A binder to this site on the DUF2442 domain-containing protein faces a mixed chemical surface. Arginines and a glutamate project from strands that also carry small and branched nonpolar residues, so covering the hydrophobic groups means accommodating the charges beside them.

Target sequence: MAMSEQSIQAALDKGRQLDQVQPKAIAVRIAATRLILRFDNGAEVTVPVALLPDAVASAVPQDAAHVVIEGGGHHLYWPNLDAGLYIPGLCARATFGELAQAA

Starting antibody Fv: VH: QVELVQSGAEVKKPGESLKISCKGSGYNFGKYDMGWVRQAPGKGLEWMGEILLKTDLQEYSPSFQGQVTISADKSISTAYLQWSSLKASDTAMYYCARLHGVEGYFDYWGQGTLVTVSS VL: DIALTQPASVSGSPGQSITISCTGTSSDIGGYNSVSWYQQHPGKAPKLMIYEVSKRPSGVSNRFSGSKSGNTASLTISGLQAEDEADYYCSSFSFIYVTIVFGGGTKLTVL

The two are predicted to dock like this:
């Protein structure tokens, strides 16, 4: 698929704009089989571990609990699982998307 | 203005049941977690567990799993710690504390409930 | 559980600075920024002094500061005063226990 240079630049500009206005995750914990996130705007989001990607959902508790925030507050990483997750995508799916419908 | 008020001291015998309470006021009770912390006489603080009040799910320290039950009644802003059968080793001060569950700190503490278990 | 190591006691004179250490592992202090410190006077409930490693709640003197390096967190009290004499506890998340853990406590004596 060939995209024009203007279309590519527009996508890059939108990505930078979203990074600047999206809330950043500043704390994360797994407790009582839940992933819990705190954002710099004060919001809190809770997602059942069972709804996370299979690598995390099927991991032993110690490996699932070892999670860090990366990518300027927009990514989660599990060092012992080498698994990553885009936080805005998770939040959208957990509230409005395919995960909410599947539950 | 946040306040946690615990039920009064208890003197019990081994084998008896007990349920102590912690009533929160001055804040949205269901928005925060509530932790329970034990302090045996002359000893340090021990985290026993917590209730995640948004979900009514509990998390227990491995040392206390199966030994106590943590619960809450959000309609009266009250958390509970409960034993089905007390042991002499349960003699301790028990604190409830409001927990910021993601950040991992206790910002307001109850006054404590002294539980004495002796024959 | 006691998963974090603190000295049993420390002492200092009024006006001095003292530091209380809290040593864990990469599964707790090294793996999280969840260190908090509590002051407990005899017969009283604990009081939050420091949270998230280095933050002070409103109403806590700026003489109290917190930091961490690797697997060791530190509480520093500058300008030591008689009322600082108390027991001090650290805490952190631990992903090994999937829980919160406390240190064993440190008795601070002001001489």
């Amino acid at each position: 698929m060939a995209m024009s240079e203007q279309s590519i630049q527009a996508a890059l500009d939108k990505g930078r704009q979203l990074d600047q206005v999206q809330p950043k995750a500043i704390a994360v914990r797994i407790a009582a089989t839940r992933l819990i996130l705190r954002f710099d705007n004060g919001a809190e989001v809770t997602v059942p571990v069972a709804l996370l990607p299979d690598a995390v959902a099927s991991a032993v508790p110690q490996d699932a609990a070892h999670v860090v925030i990366e990518g300027g507050g927009h990514h989660l990483y599990w060092p012992n699982l080498d698994a990553g997750l885009y936080i805005p995508g998770l939040c959208a799916r957990a509230t409005f998307g395919e995960l909410a419908q599947a539950a | 203005q946040v306040e946690l008020v615990q039920s009064g001291a208890e003197v019990k015998k081994p084998g008896e049941s007990l349920k102590i309470s912690c009533k929160g006021s001055g804040y949205n009770f269901g928005k925060y977690d509530m932790g329970w912390v034990r302090q045996a006489p002359g000893k340090g603080l021990e985290w026993m567990g917590e209730i995640l009040l948004k979900t009514d799910l509990q998390e227990y320290s491995p040392s206390f799993q199966g030994q106590v039950t943590i619960s809450a009644d959000k309609s009266i802003s009250t958390a509970y710690l409960q034993w089905s059968s007390l042991k002499a080793s349960d003699t301790a001060m028990y604190y409830c504390a409001r927990l910021h569950g993601v950040e991992g700190y206790f910002d307001y503490w109850g006054q404590g409930t002294l539980v004495t278990v002796s024959s | 559980d006691i998963a974090l190591t603190q000295p049993a006691s420390v002492s200092g004179s009024p006006g001095q600075s003292i530091t209380i250490s809290c040593t864990g592992t990469s599964s707790d202090i090294g793996g999280y920024n969840s260190v908090s410190w509590y002051q407990q006077h005899p017969g009283k409930a604990p009081k939050l002094m420091i949270y998230e490693v280095s933050k002070r709640p409103s109403g806590v003197s700026n003489r109290f500061s917190g930091s961490k390096s690797g697997n060791t967190a530190s509480l520093t009290i500058s300008g030591l005063q008689a009322e600082d004499e108390a027991d001090y506890y650290c805490s952190s998340f631990s992903f090994i226990y999937v829980t919160i853990v406390f240190g064993g406590g440190t008795k601070l004596t002001v001489l």

All structures and outcomes here are computed, with prediction rather than assay deciding each comparison. Binder residues are marked HC (heavy chain) or LC (light chain), and unmarked residues belong to the target. Numbering is sequential along each chain. The starting Fv serves as the first lead.

Variant 1 carries LC Phe95Val, replacing a CDR-L3 ring that rests against Ala65 and His66. Following this replacement, the complex is predicted to be far less stable. No reliable binding geometry emerges, but valine plausibly covers too little of this patch.

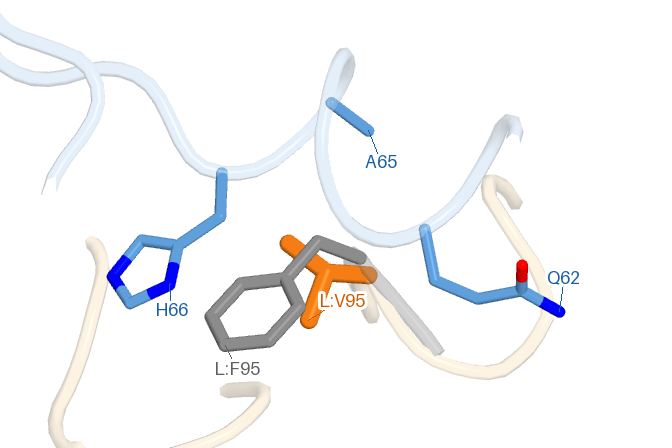
LC Phe95Val is overlaid on the lead's pose near Gln62, Ala65 and His66, with the old side chain gray, the new one orange and target residues blue. Dashes in these pictures mark polar contacts in a single prediction; a bond that most other predictions lack is treated as absent in the text.

Variant 2 combines HC Leu99Gln and HC Val102Ser in CDR-H3 with LC Tyr32Gln in CDR-L1. The leucine grazes Arg29, the valine nestles among Ala27, Val28, Ile36, Arg38 and Glu44, and the tyrosine hydrogen-bonds to the Ala65 backbone. The predicted affinity trails that of the current lead by a wide margin. The pose is uncertain, and lost nonpolar packing is a possible cause.

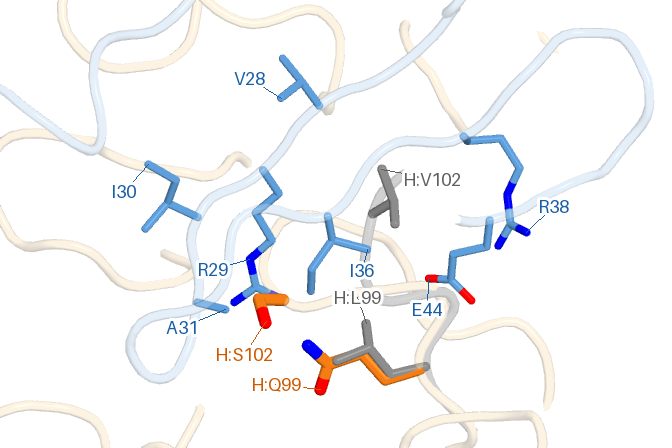
HC Val102Ser and HC Leu99Gln are overlaid on the lead's pose near Val28, Arg29, Ile36 and Arg38.

Variant 3 carries HC Leu57Ala in CDR-H2, LC Gly31His in CDR-L1 and LC Phe93Leu in CDR-L3. The original leucine lies against Arg34, the glycine has no steady partner, and the phenylalanine meets Arg29. This variant is predicted to bind far better and becomes the current lead. LC His31 hydrogen-bonds to the Val67 backbone, LC Leu93 keeps the Arg29 contact, and HC Leu52 and HC Thr55 take over at Arg34, while LC Tyr32 loses its bond to Ala65. The new bond and the repacking may both help, though their contributions cannot be separated.

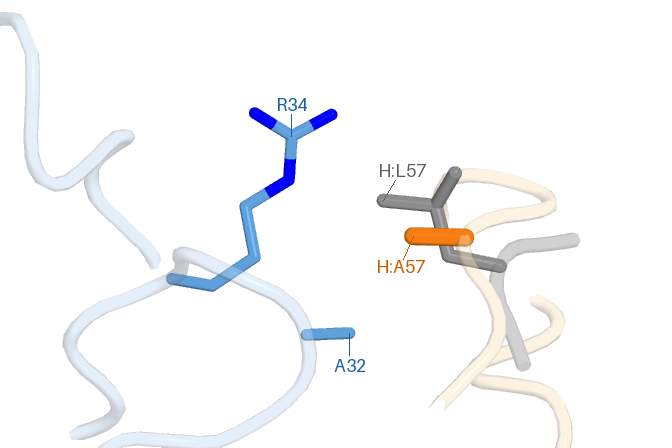
HC Leu57Ala is shown with Ala32 and Arg34.

Variant 4 introduces HC Thr55His, HC Glu103Asp and LC Phe95Gly. The threonine touches Arg34, the CDR-H3 glutamate forms a salt bridge with Arg38, and the phenylalanine covers Ala65 and His66. The result is a steep decline in predicted binding. No dependable pose is obtained, but removing the ring and shortening the acid are both plausible costs.

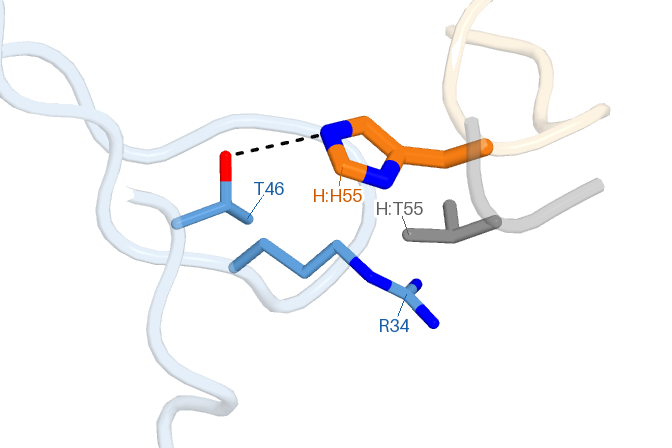
HC Thr55His is shown with Arg34 and Thr46.

Variant 5, LC Phe95Glu, exchanges the ring over Ala65 and His66 for an acid. The modelled interaction suffers greatly. Glutamate keeps both contacts and hydrogen-bonds to His66, while LC Val98 loses Ala65. The added bond probably cannot repay the cost of desolvating a charge.

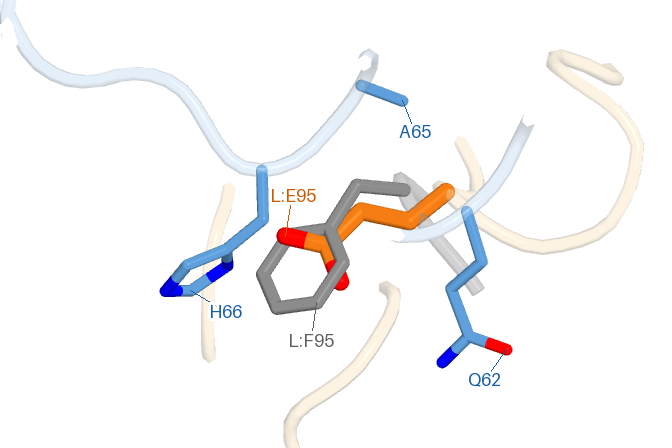
LC Phe95Glu is shown with Gln62, Ala65 and His66.

Variant 6, HC Glu59Gly, removes a CDR-H2 side chain that touches Ala32 and hydrogen-bonds to its backbone. Versus the current lead, it is predicted to bind better, and it is carried forward. Glycine only brushes Ala32, but HC Leu52 trades Ala31 for Ile36, and HC Ala57 succeeds HC Thr55 at Arg34. This resettling of the loop may outweigh the lost bond.

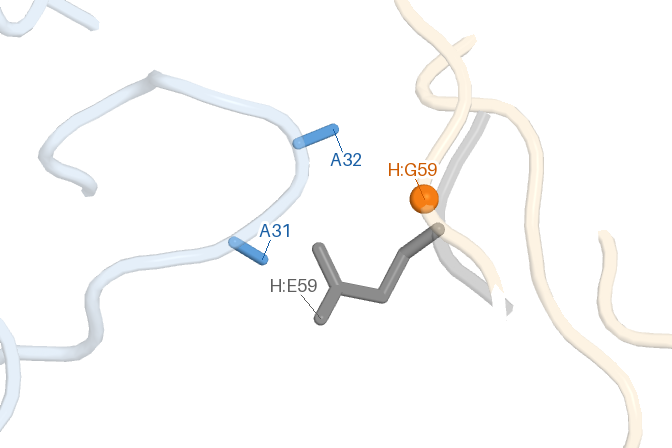
HC Glu59Gly is shown with Ala31 and Ala32.

Variant 7, HC Val102Trp, enlarges the residue seated among Ala27, Val28, Ile36, Leu37 and Arg38. Following this replacement, the computed complex is much less stable. Tryptophan reaches Arg29 and hydrogen-bonds to Glu44, but Arg29 switches its salt bridge from HC Glu50 to HC Asp33, and HC Leu52 loses Arg34 and Ile36. The bulky indole appears to disrupt its neighbours.

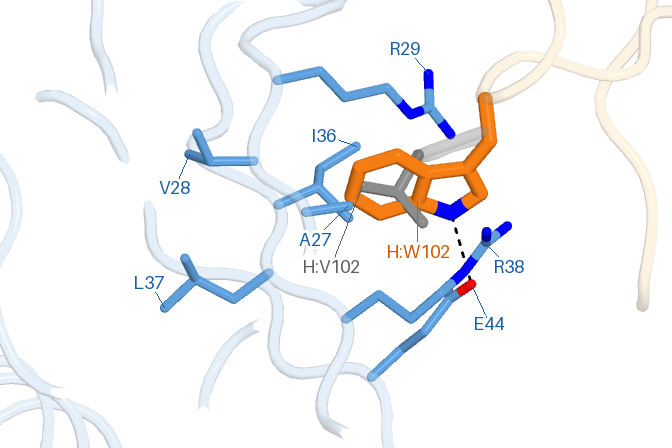
HC Val102Trp is shown with Ala27, Arg29, Ile36, Arg38 and Glu44.

Variant 8 combines HC Ala57Glu, LC Tyr32Leu and LC Leu93Ile. The old residues respectively contact Arg34, skim Val28 and Ala65, and lean on Arg29. The expected affinity falls far short of the current lead's. HC Glu57 gains a salt bridge with Arg34 and a hydrogen bond to Thr33, but LC His31 loses its Val67 bond and HC Leu52 leaves Ala32 and Ile36. These losses may exceed the value of the new ion pair.

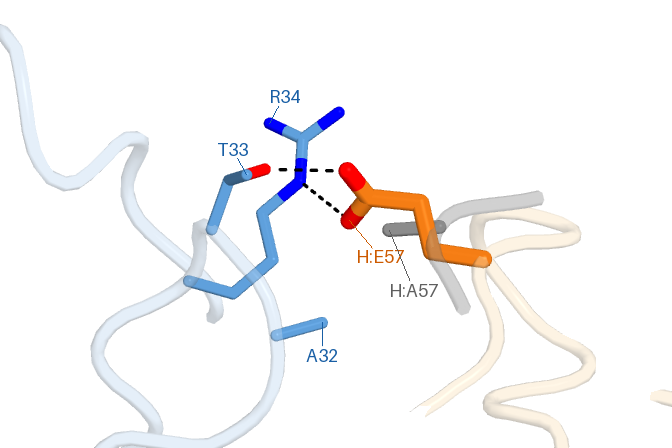
HC Ala57Glu is shown with Ala32, Thr33 and Arg34.

Variant 9 carries HC Gly59Glu, HC Phe106Leu and LC Phe95Asn. The glycine brushes Ala32, HC Phe106 has no steady target contact, and LC Phe95 covers Ala65 and His66. This variant is predicted to bind far worse. Its pose is unresolved, although the outcome fits the earlier single replacements at HC 59 and LC 95.

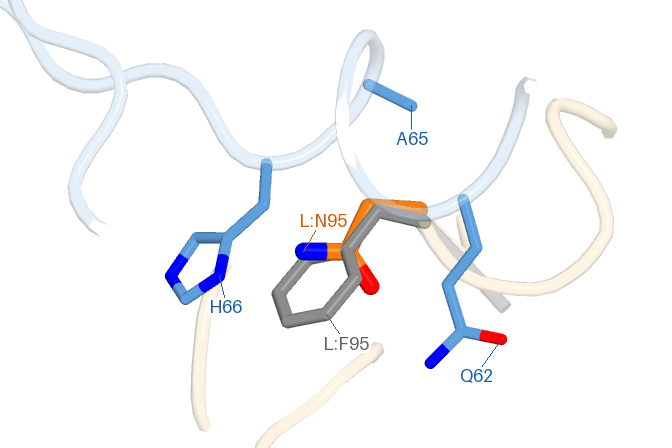
LC Phe95Asn is shown with Gln62, Ala65 and His66.

Variant 10 introduces LC Tyr97Trp at a CDR-L3 position with no persistent target contact. The result is a decline in predicted binding. Tryptophan also finds no steady partner, so the contacts do not explain the change.

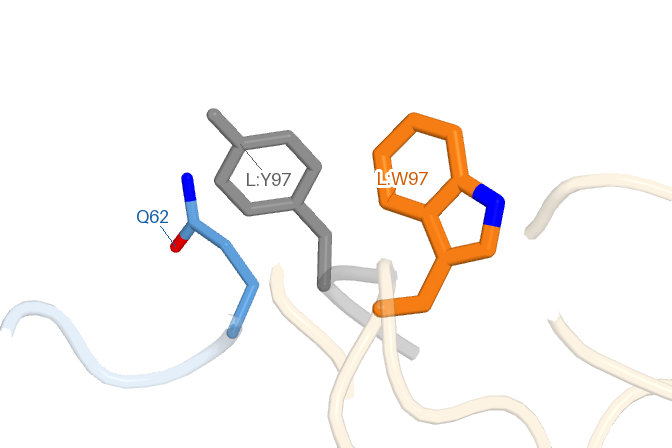
LC Tyr97Trp is shown with Gln62.

Variant 11, HC Glu103Leu, replaces the acid paired with Arg38. The computed interaction suffers severely. Leucine only grazes Ala27 and Arg38, and the salt bridge from HC Lys54 to Glu44 also disappears. The carboxylate therefore seems to steady more than its own contact.

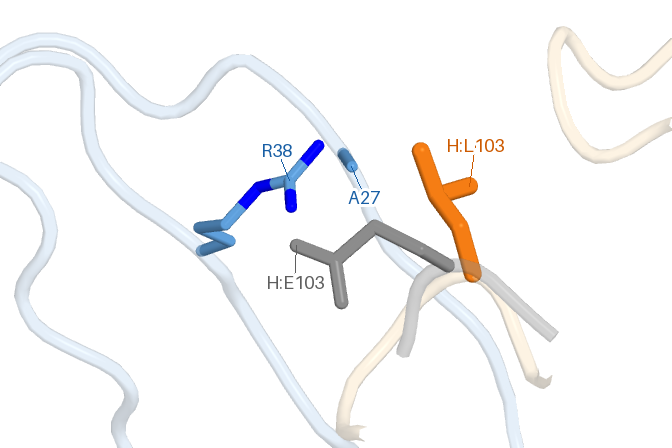
HC Glu103Leu is shown with Ala27 and Arg38.

Variant 12 combines HC Glu103Asp, LC Phe95Asn and LC Tyr97Trp, altering the partner of Arg38, the ring over Ala65 and His66, and a tyrosine without steady contacts. Versus the current lead, it is predicted to bind far worse. No trustworthy pose results, and all three positions have already proved sensitive individually.

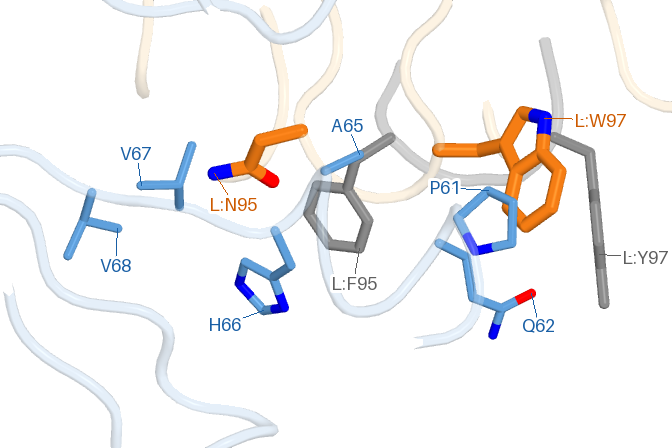
LC Phe95Asn and LC Tyr97Trp are shown with Pro61, Gln62 and Ala65 through Val68.

Variant 13 carries HC Thr55Ile, HC Gln58Met and LC His31Met. The threonine lightly touches Arg34 and Thr46, the glutamine grazes Ala32, and the histidine bonds to the Val67 backbone. Following these replacements, the modelled complex is less stable. HC Ile55 packs against Arg34, HC Met58 stays peripheral, and LC Met31 lies on His66 and Val68. The extra packing may not compensate for the missing backbone bond.

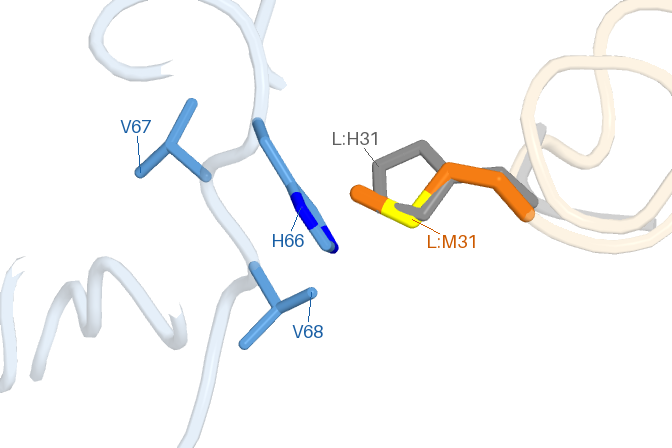
LC His31Met is shown with His66, Val67 and Val68.

Variant 14, LC Thr99Gly, removes a CDR-L3 side chain in marginal contact with Arg29. Its predicted affinity exceeds that of the current lead, and the replacement is kept. Glycine still grazes Arg29, while LC Ile100 no longer packs against that arginine. The contacts offer no clear explanation, though glycine might relax the loop.

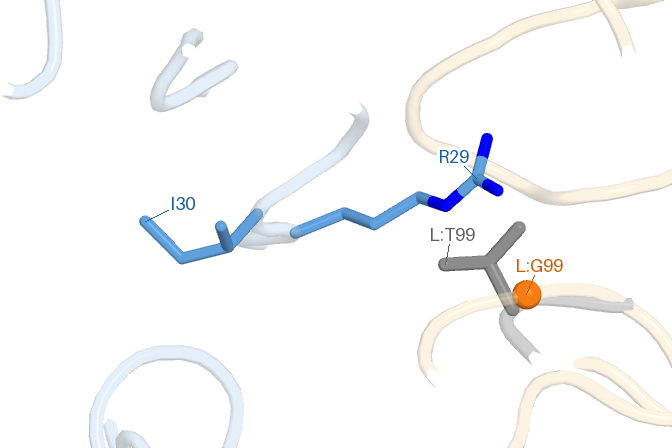
LC Thr99Gly is shown with Arg29 and Ile30.

Variant 15, HC Glu50Trp, replaces the CDR-H2 acid that forms a salt bridge with Arg29. This variant is predicted to bind far worse. It cannot be placed reliably on the target, and both lost charge pairing and added bulk could be responsible.

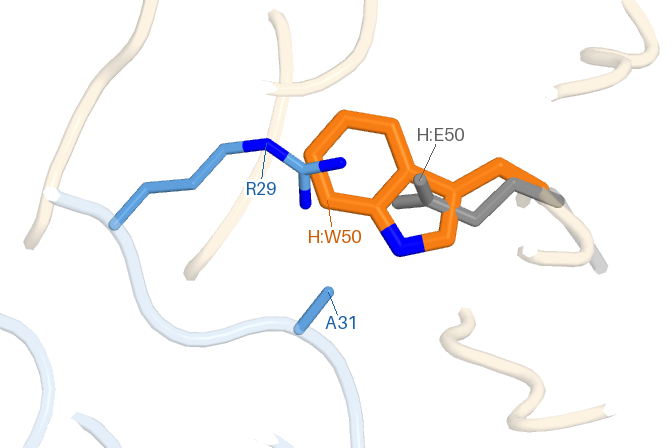
HC Glu50Trp is shown with Arg29 and Ala31.

Variant 16 introduces HC Lys54Gly, HC Ala57Gly and LC Phe95Leu. The lysine pairs with Glu44, the alanine meets Ala32 and Arg34, and the ring covers Ala65 and His66. The result is a sharp drop in predicted binding. LC Leu95 retains the ring's partners, but both glycines largely disengage and LC His31 loses its Val67 bond. Glu44 now lacks its lysine and lies near HC Asp33, which probably adds repulsion.

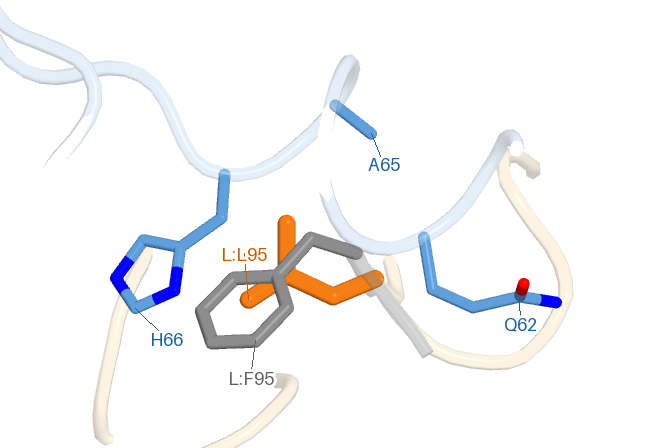
LC Phe95Leu is shown with Gln62, Ala65 and His66.

Variant 17 combines HC Thr55His, HC Glu103Lys and LC Phe95Val. The old residues respectively skim Arg34 and Thr46, pair with Arg38, and rest on Ala65 and His66. The predicted interaction suffers heavily. HC His55 hydrogen-bonds to Thr46, HC Lys103 rests on Ala27 and LC Val95 keeps the ring's partners, but the salt bridges to Arg38 and Glu44 are gone. Charge reversal near Arg38 is a likely contributor.

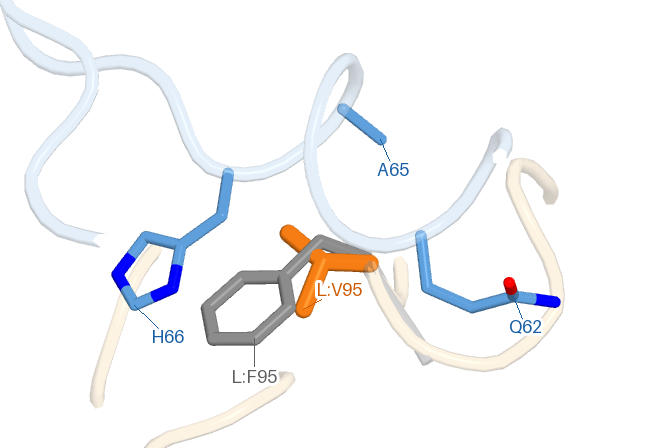
LC Phe95Val is shown with Gln62, Ala65 and His66.

The best design overall is variant 14, which carries HC Leu57Ala, HC Glu59Gly, LC Gly31His, LC Phe93Leu and LC Thr99Gly. It is predicted to bind far better than the starting Fv, through a confidently modelled interface.

Final sequence: VH: QVELVQSGAEVKKPGESLKISCKGSGYNFGKYDMGWVRQAPGKGLEWMGEILLKTDAQGYSPSFQGQVTISADKSISTAYLQWSSLKASDTAMYYCARLHGVEGYFDYWGQGTLVTVSS VL: DIALTQPASVSGSPGQSITISCTGTSSDIGHYNSVSWYQQHPGKAPKLMIYEVSKRPSGVSNRFSGSKSGNTASLTISGLQAEDEADYYCSSLSFIYVGIVFGGGTKLTVL

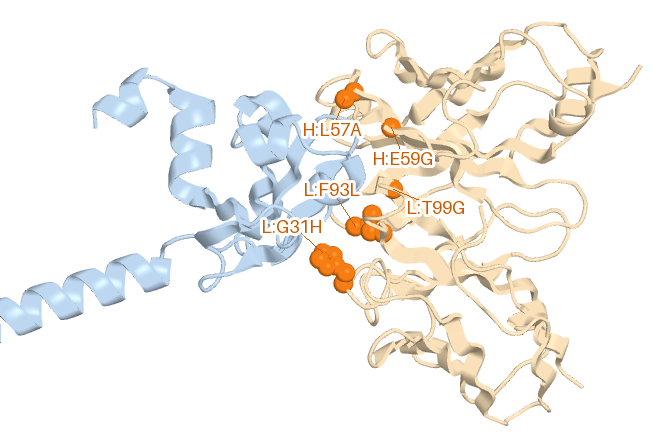
The final complex is shown with the target pale blue, the binder pale orange and the side chains that differ from the start as orange spheres.

For this target, the predictions favor matched charges around closely fitted nonpolar residues. HC Glu50 and HC Glu103 pair with Arg29 and Arg38, HC Lys54 pairs with Glu44, and the HC Gly101 backbone also bonds to Arg29. A compact HC Val102 and an aliphatic HC Leu52 cover the strands, with LC Leu93 against Arg29. An aromatic LC Phe95 suits Ala65 and His66, flanked by LC Val98 on the helix and by LC His31, which hydrogen-bonds to the Val67 backbone. Glycine is favored at HC 59 and LC 99, whereas HC Ala57, LC His31 and LC Leu93 are supported only as a group. The predictions disfavor tryptophan at HC 50, HC 102 or LC 97, loss of the glutamate at HC 103, and smaller or polar residues at LC 95. An added hydrogen bond or salt bridge is not expected to help when it displaces these central contacts.